A nanobody against a DUF1990 protein from Eurotiales

The starting design is a 118-residue nanobody modelled against a DUF1990 domain-containing protein from Eurotiales, possibly one domain of the full protein. Every structure and every effect on binding described here comes from a prediction model, with no laboratory test behind it.

Target: MAIETQIEIAAAPSRVREIVRNPFPFFSCRRLKHFKQLLDFSKYPQWHTSLIKLLEPEDNSKSFSSLQPGDKIKCNIDGMEFVADIMANTEKLFQWQGPLVYSLISGLHSFHFESANNDGSSTIFRQTEKFTGPIAFLMVPSLLGRKLLGQYNRFNRELKVYAEGSG

Starting nanobody: QVQLVETGGGLVQAGGSLRLSCATSGFTISKSPVGWYRQAPGKERELVASIIPFGLTYYADSVKGRFTISRDNAKNTISLEMNSLKPDDTAVYYCNIDAKVLRRPDNWGQGTQVTVSS

Folding the sequences together gives this model.
């Protein structure tokens, strides 16, 4: 069972990919330590706050650009914490495999970055989830997948606004 | 660290009911997968009910229709309502998270004893 969404973004695929792979551009520099306490990064505006609440490499020495298949990321998706396996991290695809929860359901989450035009100035951005497991059939958009479809579309719209409006 | 404390067990006659409670701490997020397990003497621990992602619940065949798992957001607790209890339901009951989703080893509490007399 799959949830499939897409949106056209007036920004190059490489820029869209950069933004998606660093969804939480926080200040983590030591020189700004006292500003971190004053700013309270949990209240700092982010381009996306409703679905992906945490996405970071399990190995703190790695950046998202350096992740390879088999590497792990710590996730908080809509309040659910888990560790996922990176499956792809290429120019066109950033993908992770979520764990099999109670032997009942898992999700394969994919971000696709396709050029919309020959000149590379626009992206067809696709966000998809493929569900597997004994209860995966319940995740169709007409049933339990409806909320998730809405959340993915919201993510896509927020990404579009940010990517097109930031300079 | 997630900490889970089970209460509500006791002695009940067959056909009776009990409500178990699991106090949670260390949760900052109420949507994590959680479950109730039981372990009878000489047997392996088994999952009997769970709350899983997307608002779903799971029940083992042996308890389906008799047990109900729920979450109480006001009390930050996970409950197991057990009706039509049978002597075969006698076990120590534990709550826990699905530790595999966090790639952590299992960390069990003391549990709560449920004894169903015939």
């Amino acid at each position: 069972m799959a949830i499939e969404t897409q949106i056209e973004i007036a920004a190059a695929p490489s820029r869209v990919r950069e933004i998606v792979r660093n969804p939480f551009p926080f200040f983590s520099c030591r020189r700004l330590k006292h500003f971190k306490q004053l700013l309270d990064f949990s209240k700092y505006p982010q381009w996306h706050t409703s679905l992906i609440k945490l996405l970071e490499p399990e190995d703190n020495s790695k950046s998202f650009s350096s992740l390879q298949p088999g590497d792990k990321i710590k996730c908080n998706i809509d309040g659910m914490e888990f560790v996922a396996d990176i499956m792809a991290n290429t120019e066109k695809l950033f993908q992770w495999q979520g764990p099999l929860v109670y032997s009942l359901i898992s999700g394969l989450h994919s971000f696709h970055f396709e050029s919309a035009n020959n000149d590379g100035s626009s992206t067809i951005f696709r966000q998809t989830e493929k569900f597997t497991g004994p209860i995966a059939f319940l995740m169709v958009p007409s049933l339990l997948g409806r909320k998730l479809l809405g959340q993915y579309n919201r993510f896509n719209r927020e990404l579009k606004v940010y990517a097109e409006g930031s300079g | 660290q997630v900490q889970l404390v089970e209460t509500g067990g006791g002695l009940v006659q067959a056909g009776g009911s009990l409500r178990l409670s699991c106090a949670t701490s260390g949760f900052t997020i109420s949507k994590s997968p959680v479950g109730w397990y039981r372990q009878a003497p000489g047997k392996e621990r088994e999952l009997v009910a769970s709350i899983i992602p997307f608002g779903l619940t799971y029940y083992a065949d042996s308890v389906k229709g008799r047990f109900t798992i729920s979450r109480d957001n006001a009390k930050n607790t996970i409950s197991l309502e057990m009706n039509s209890l049978k002597p075969d339901d006698t076990a120590v009951y534990y709550c826990n998270i699905d530790a595999k989703v966090l790639r952590r080893p299992d960390n069990w509490g003391q549990g709560t004893q449920v004894t169903v007399s015939s």

Numbering is sequential along each chain rather than by an antibody scheme. All three CDRs meet a target loop bearing Tyr102. CDR2 also reaches the target's helical Leu138, Met139 and Leu148, while CDR3 pairs with a strand at the target's Val83. Each mutant is built on the current lead, initially this design, and compared with it.

Mutant 1. S50R replaces a CDR2 serine lying against the target's Tyr102, and R103V replaces a CDR3 arginine near the target's Val83 and like-charged Lys72. The pair is predicted to impair binding severely, and no reliable complex emerges. Arginine may be too long for the space beside the tyrosine, though the substitutions are not separated.

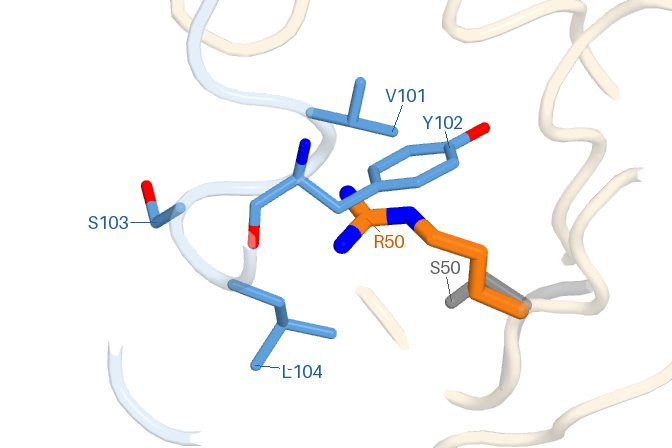
S50R laid onto the earlier pose near target Val101, Tyr102, Ser103 and Leu104, with the old side chain gray, the new one orange and target residues blue. These views use one predicted model apiece and draw its polar contacts as dashes; the discussion ignores those that don't recur across predictions.

Mutant 2. V101F enlarges a CDR3 valine that touches the target's Pro99 and Val101 and shares a backbone hydrogen bond with its Val83. R103G removes the arginine beside the target's Lys72. By the model, this mutant is less likely to bind. The phenylalanine keeps those contacts and adds the target's Met80 and Phe82, but the binder's Pro33 loses Met80 and its Leu102 loses Glu81. The ring may be displacing its neighbours.

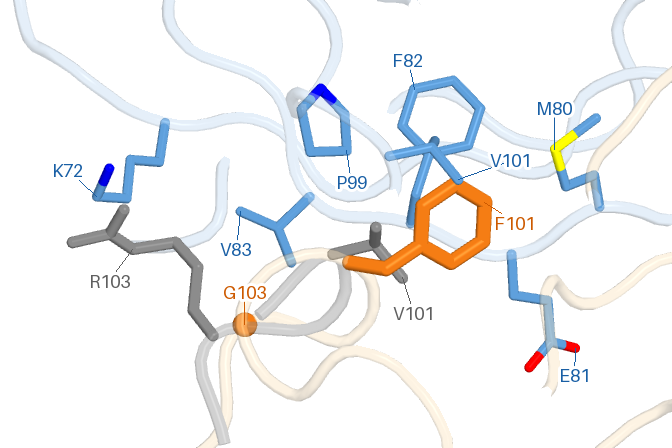
V101F and R103G with target Lys72, Met80 to Val83, Pro99 and Val101.

Mutant 3. K31F removes a salt bridge to the target's Asp78. I52T and Y58H alter residues resting on its Leu104, the first also on its Val101 and Tyr102, and L102I alters a contact with its Glu81. Binding is predicted to be greatly impaired, with no dependable placement. More polar side chains probably suit this hydrophobic patch poorly, but any of the four could be responsible.

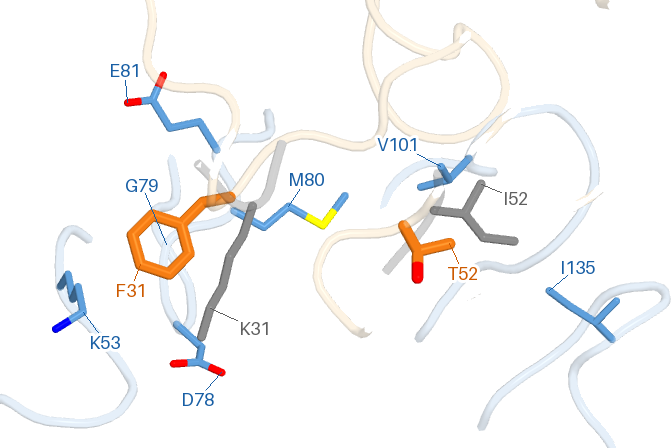
K31F and I52T laid onto the earlier pose near target Asp78 to Glu81, Val101 and Ile135.

Mutant 4. N96W and D98R replace CDR3 residues that both hydrogen-bond to the target's Tyr102. The mutant is far less likely to bind, by the model, which cannot dock it with confidence. Two large side chains plausibly crowd the tyrosine and disrupt its polar contacts.

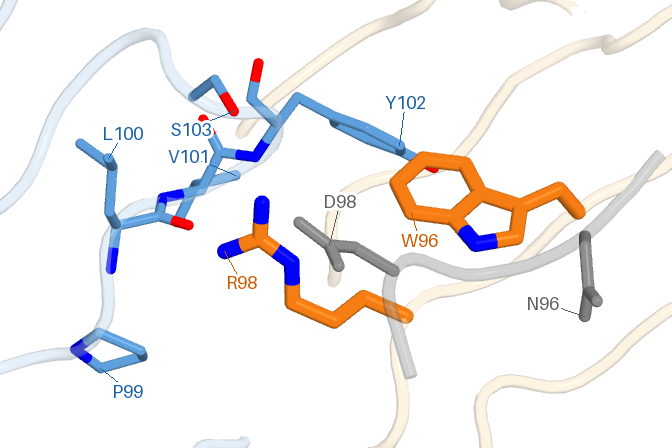
D98R and N96W laid onto the earlier pose near target Pro99 to Ser103.

Mutant 5. G35N adds a side chain to a CDR1 glycine whose backbone hydrogen-bonds to the target's Tyr102. This alone is predicted to impair binding drastically, leaving the complex uncertain. Glycine probably provides the room the tyrosine needs to reach the backbone.

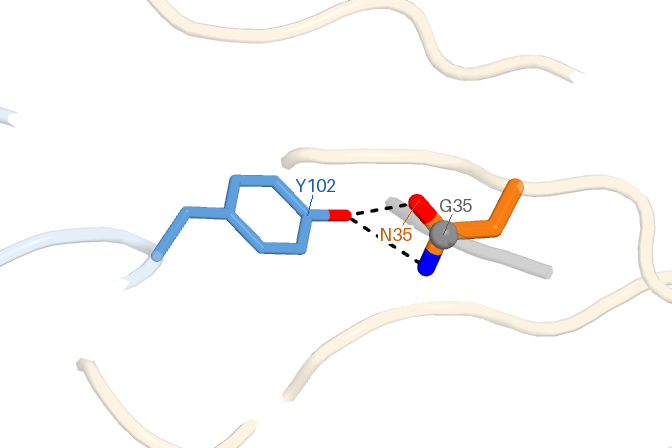
G35N beside target Tyr102.

Mutant 6. K31Q neutralizes the partner of the target's Asp78, and D98F removes a polar contact with its Tyr102. L102R and R103L change the residues facing its Glu81 and Lys72, respectively. The model makes this combination much less likely to bind and finds no convincing arrangement. Charges that look better matched on paper perhaps cannot offset a disturbance at the tyrosine.

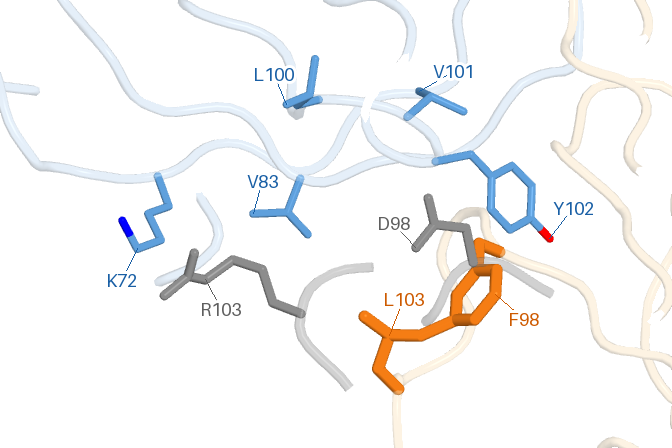
R103L and D98F laid onto the earlier pose near target Lys72, Val83 and Leu100 to Tyr102.

Mutant 7. K31L replaces the lysine paired with the target's Asp78, and D98P the aspartate hydrogen-bonded to its Tyr102. A large impairment of binding is predicted, without a trustworthy pose. Proline lacks a backbone NH and restricts the loop, although the loss of the lysine may matter too.

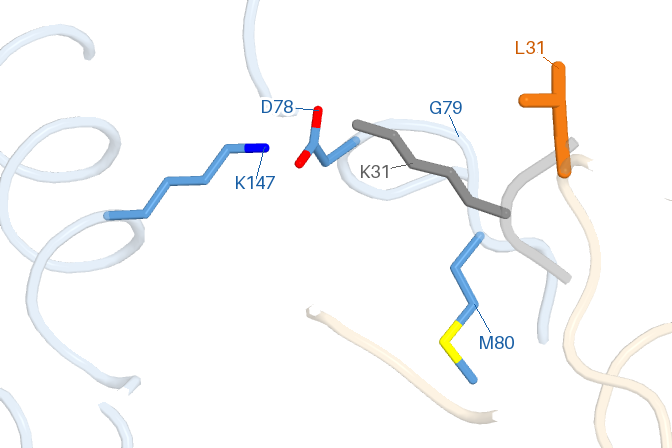
K31L laid onto the earlier pose near target Asp78, Gly79, Met80 and Lys147.

Mutant 8. I52L moves the branch point of a side chain touching the target's Val101, Tyr102 and Leu104, while R103G removes the arginine near its Lys72. Together they are predicted to improve binding, and this mutant becomes the current lead. Leucine keeps the same partners, glycine only grazes the target's Val83, and the binder's Asn96 gains a hydrogen bond to Tyr102. Relief of charge repulsion and a better leucine fit are both plausible. Since R103G also appeared in mutant 2, suspicion there shifts toward V101F.

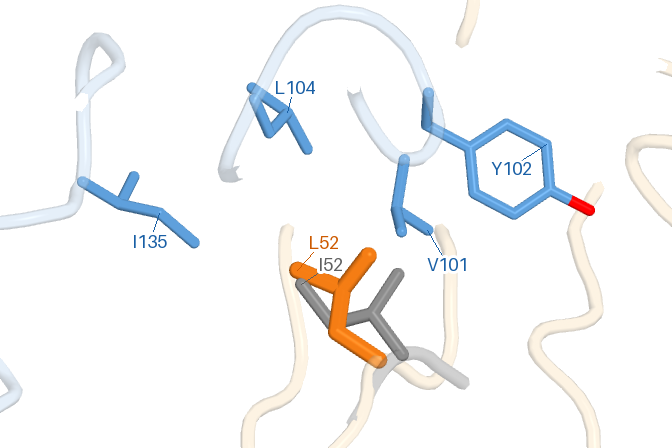
I52L with target Val101, Tyr102, Leu104 and Ile135.

Mutant 9. S50V puts a branched, nonpolar residue in place of the serine against the target's Tyr102. By the model, it is far less likely to bind. Valine still touches the tyrosine, but the binder's Leu52 loses the target's Tyr102 and Leu104, and its Pro53 loses the target's Val101. Even modest bulk here seems to push CDR2 away.

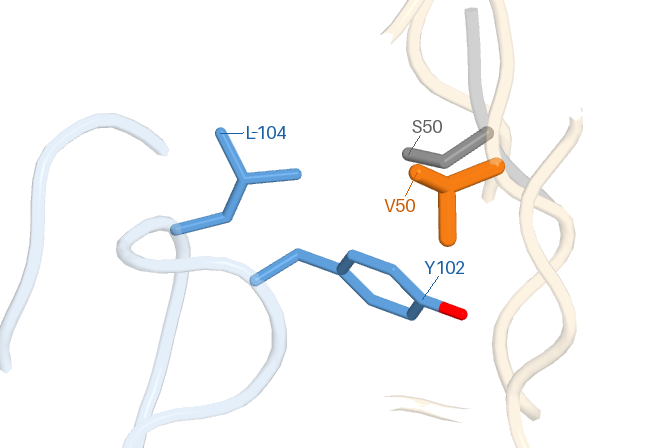
S50V with target Tyr102 and Leu104.

Mutant 10. K31Y changes a lysine now touching the target's Gly79, and S50W the serine beside its Tyr102. F54W enlarges the ring against its Phe131, Met139 and Leu148, and V101M lengthens the valine next to its Pro99. The set is predicted to impair binding heavily, and the pose is unresolved. Given the valine result, tryptophan at position 50 is the obvious suspect.

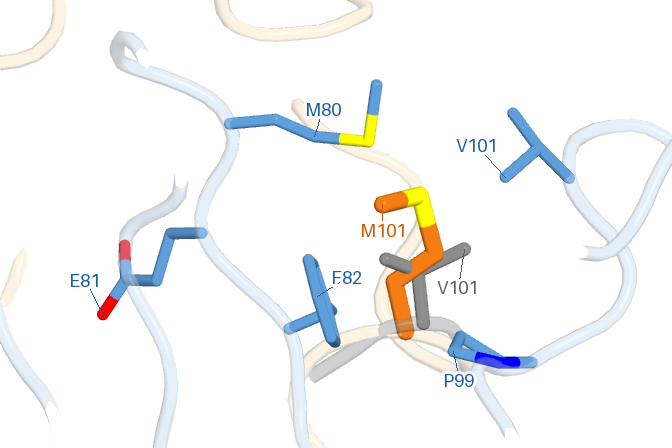
V101M with target Met80, Glu81, Phe82, Pro99 and Val101.

Mutant 11. P53F and F54Y alter CDR2 where it meets the target's Met80 and Val101 and its Met139 and Leu148, respectively. I97L changes a marginal contact with its Tyr102, and L102G removes the side chain against its Glu81. This mutant is much less likely to bind, by the model. With four substitutions and no reliable structure, the cause cannot be assigned.

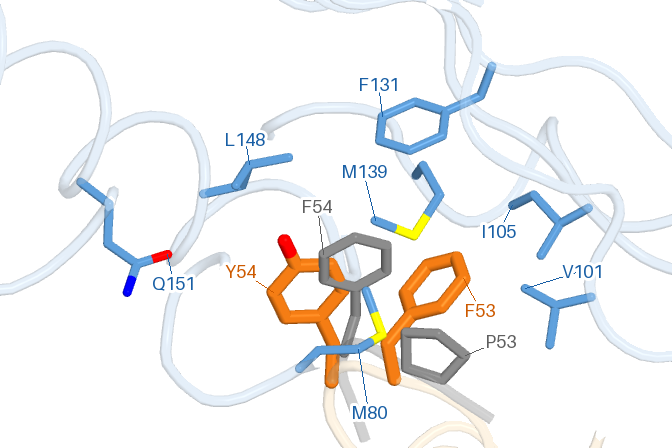
F54Y and P53F with target Met80, Val101, Ile105, Phe131, Met139, Leu148 and Gln151.

Mutant 12. S32A removes the hydroxyl from a CDR1 serine with no consistent target contact. It is predicted to improve binding and joins the current lead. Alanine just brushes the target's Met80, but the binder's Lys31 leaves Gly79 for the target's Glu81, forming a salt bridge and a backbone hydrogen bond. The binder's Leu52 and Phe54 lose the target's Tyr102 and Phe131, respectively. The benefit looks indirect, with CDR1 settling against the strand.

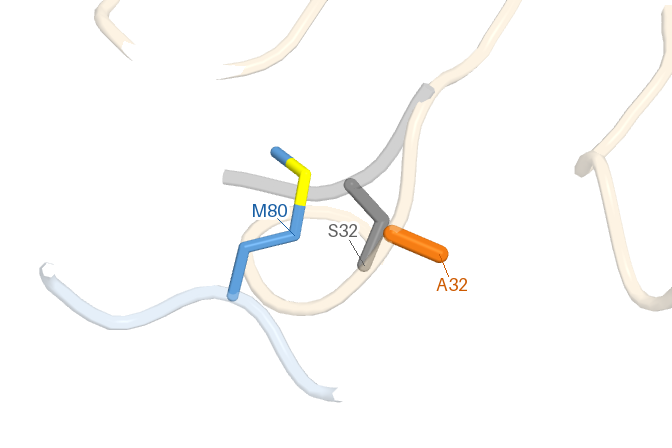
S32A beside target Met80.

Mutant 13. D106N neutralizes a CDR3 aspartate that makes no lasting contact with the target. The mutant is about as likely to bind, by the model, and is not kept. Asparagine also stays clear, while the binder's Leu102 gains the target's Phe82 and its Phe54 loses Gln151. This charge appears to matter little.

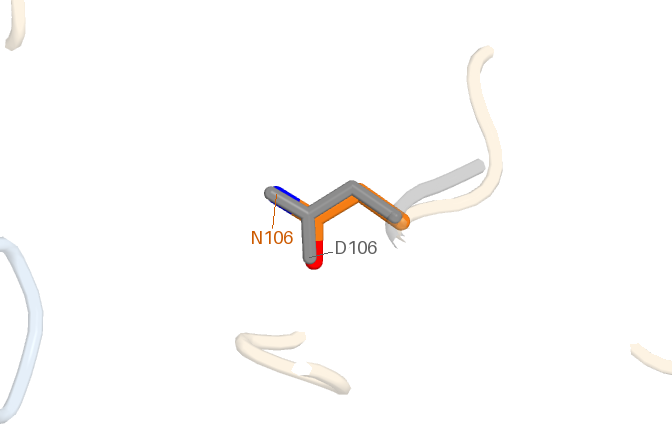
D106N, with no target residue close enough to draw.

Mutant 14. G35W, N96W and D98K replace three hydrogen-bonding partners of the target's Tyr102, and Y58L replaces the ring against its Leu104 and Ile135. Predicted binding is severely impaired, and the nanobody has no settled position. The larger side chains probably fill the space the tyrosine occupied.

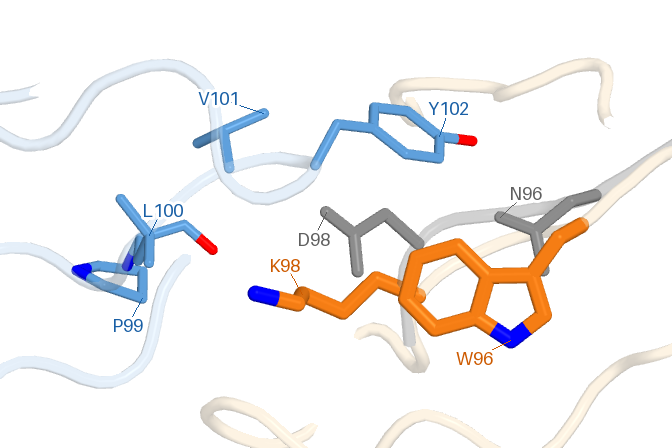
D98K and N96W laid onto the earlier pose near target Pro99 to Tyr102.

Mutant 15. T28D and A99L change residues without persistent target contacts. A32V enlarges the alanine near the target's Met80, and P53M replaces the proline against its Met80 and Phe82. The model finds this mutant more likely to bind, and all four substitutions enter the current lead. Methionine touches the target's Met80, Val101 and Ile105, valine skims Met80 and Glu81, and the other two stay clear. Nearby contacts reshuffle, with the binder's Leu52 trading the target's Leu104 for Tyr102 and its Leu56 trading Met139 for Ile135. Flexible methionine may fill the hydrophobic patch better, but its contribution is not isolated.

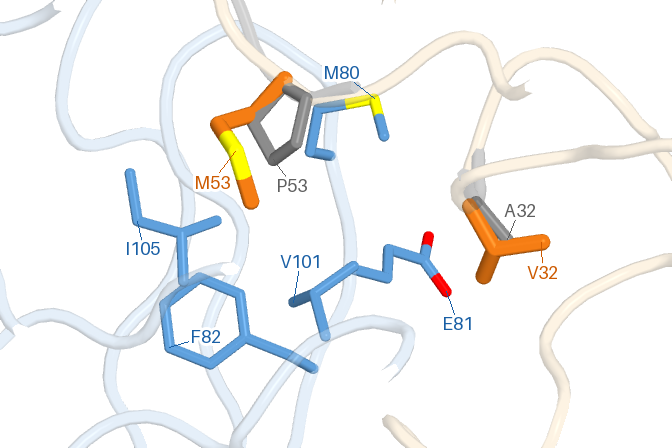
P53M and A32V with target Met80, Glu81, Phe82, Val101 and Ile105.

Mutant 16. V32A trims the valine near the target's Met80 and Glu81, and M53F replaces the methionine that reaches its Ile105. T57I and K100D alter residues with no regular target contact. The combination is predicted to impair binding. Phenylalanine keeps the target's Met80 and Val101 but exchanges Ile105 for Phe82, and alanine no longer reaches Glu81. A rigid ring may fit less well than methionine, though the other substitutions could contribute.

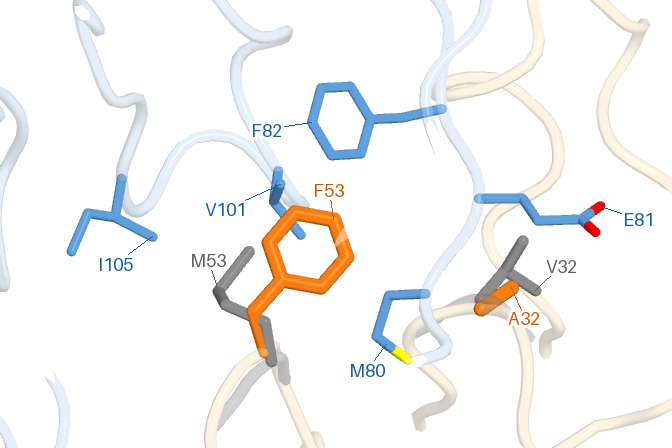
M53F and V32A with target Met80, Glu81, Phe82, Val101 and Ile105.

Mutant 17. V101E and L102D put acids into CDR3, where the valine touches the target's Phe82 and Pro99 and the leucine its Glu81 and Phe82. The result is far less likely to bind, by the model, and cannot be placed reliably. Carboxylates probably suit neither the nonpolar surface nor the neighbouring glutamate.

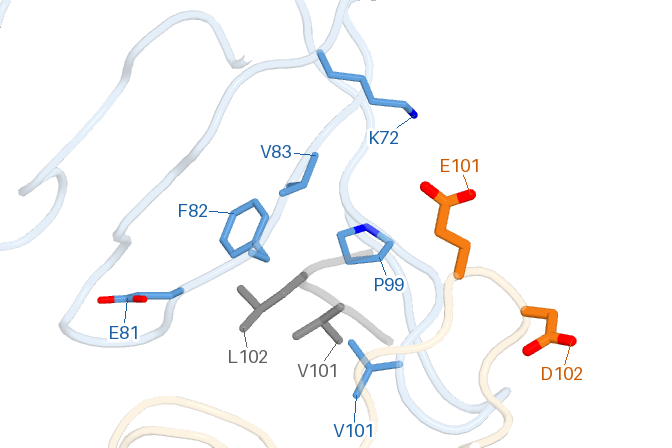
V101E and L102D laid onto the earlier pose near target Lys72, Glu81 to Val83, Pro99 and Val101.

Mutant 18. K31E reverses the charge paired with the target's Glu81, and V32I enlarges the valine near its Met80. N96H changes a hydrogen-bonding partner of its Tyr102, and L102F the leucine against its Glu81 and Phe82. These are predicted to impair binding sharply. The last three keep their predecessors' contacts, but the new glutamate loses both the salt bridge and the backbone hydrogen bond, touching the target's Gly79 instead. A few hydrophobic contacts also lapse elsewhere. Repulsion from Glu81 is the likeliest explanation.

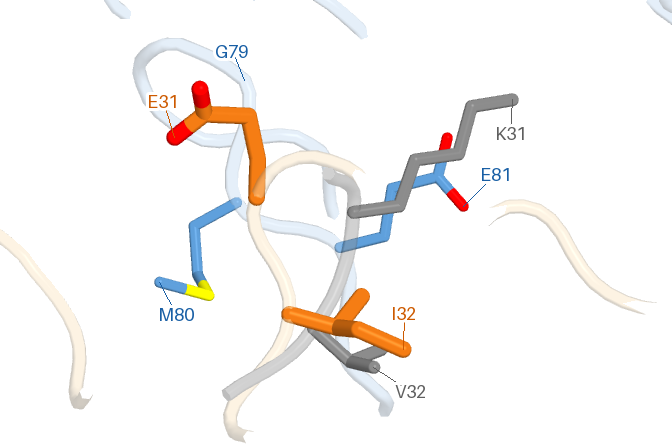
K31E and V32I with target Gly79, Met80 and Glu81.

The best design overall is mutant 15, which differs from the start by T28D, S32V, I52L, P53M, A99L and R103G. By the model, it is far more likely to bind than the start, and its interface is confidently predicted.

Final nanobody: QVQLVETGGGLVQAGGSLRLSCATSGFDISKVPVGWYRQAPGKERELVASILMFGLTYYADSVKGRFTISRDNAKNTISLEMNSLKPDDTAVYYCNIDLKVLGRPDNWGQGTQVTVSS

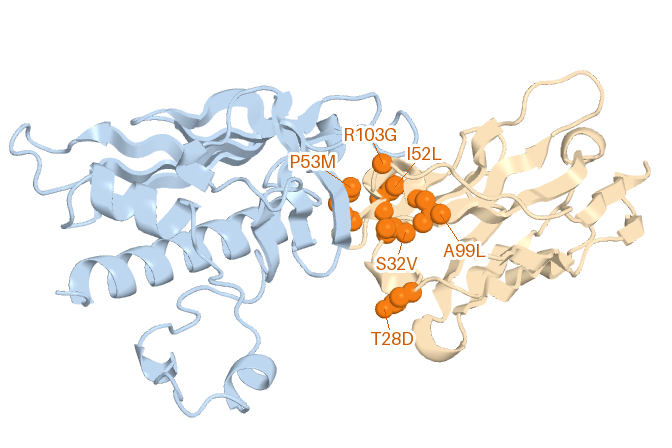
The final complex, with the target pale blue, the binder pale orange and side chains that differ from the start as orange spheres.

Above all, the predictions favor a close-fitting pocket for the target's Tyr102. The binder's Gly35 and Ser50 should stay small, since even asparagine and valine, respectively, are costly. Its Pro33, Tyr37, Leu47 and Leu52 line the pocket, along with the polar Asn96 and Asp98. Every mutant altering either of those last two fares poorly, though always with other substitutions present.

Around the pocket, the predictions favor hydrophobic side chains. The binder's Met53 covers the target's Met80, Val101 and Ile105, and its Phe54 meets Ile77 and Leu148. Its Leu56 and Tyr58 together cover the target's Leu104, Ile135, Leu138 and Leu144.

Along the target's strand, they favor a binder lysine at 31 to pair with Glu81, a small nonpolar residue at 32, and valine and leucine at 101 and 102, with the valine's backbone bonded to the target's Val83. Glycine at binder position 103 avoids a like charge near the target's Lys72. The things to avoid are bulk around the tyrosine and, less certainly, acids facing the Glu81 strand or phenylalanine at binder positions 53 and 101.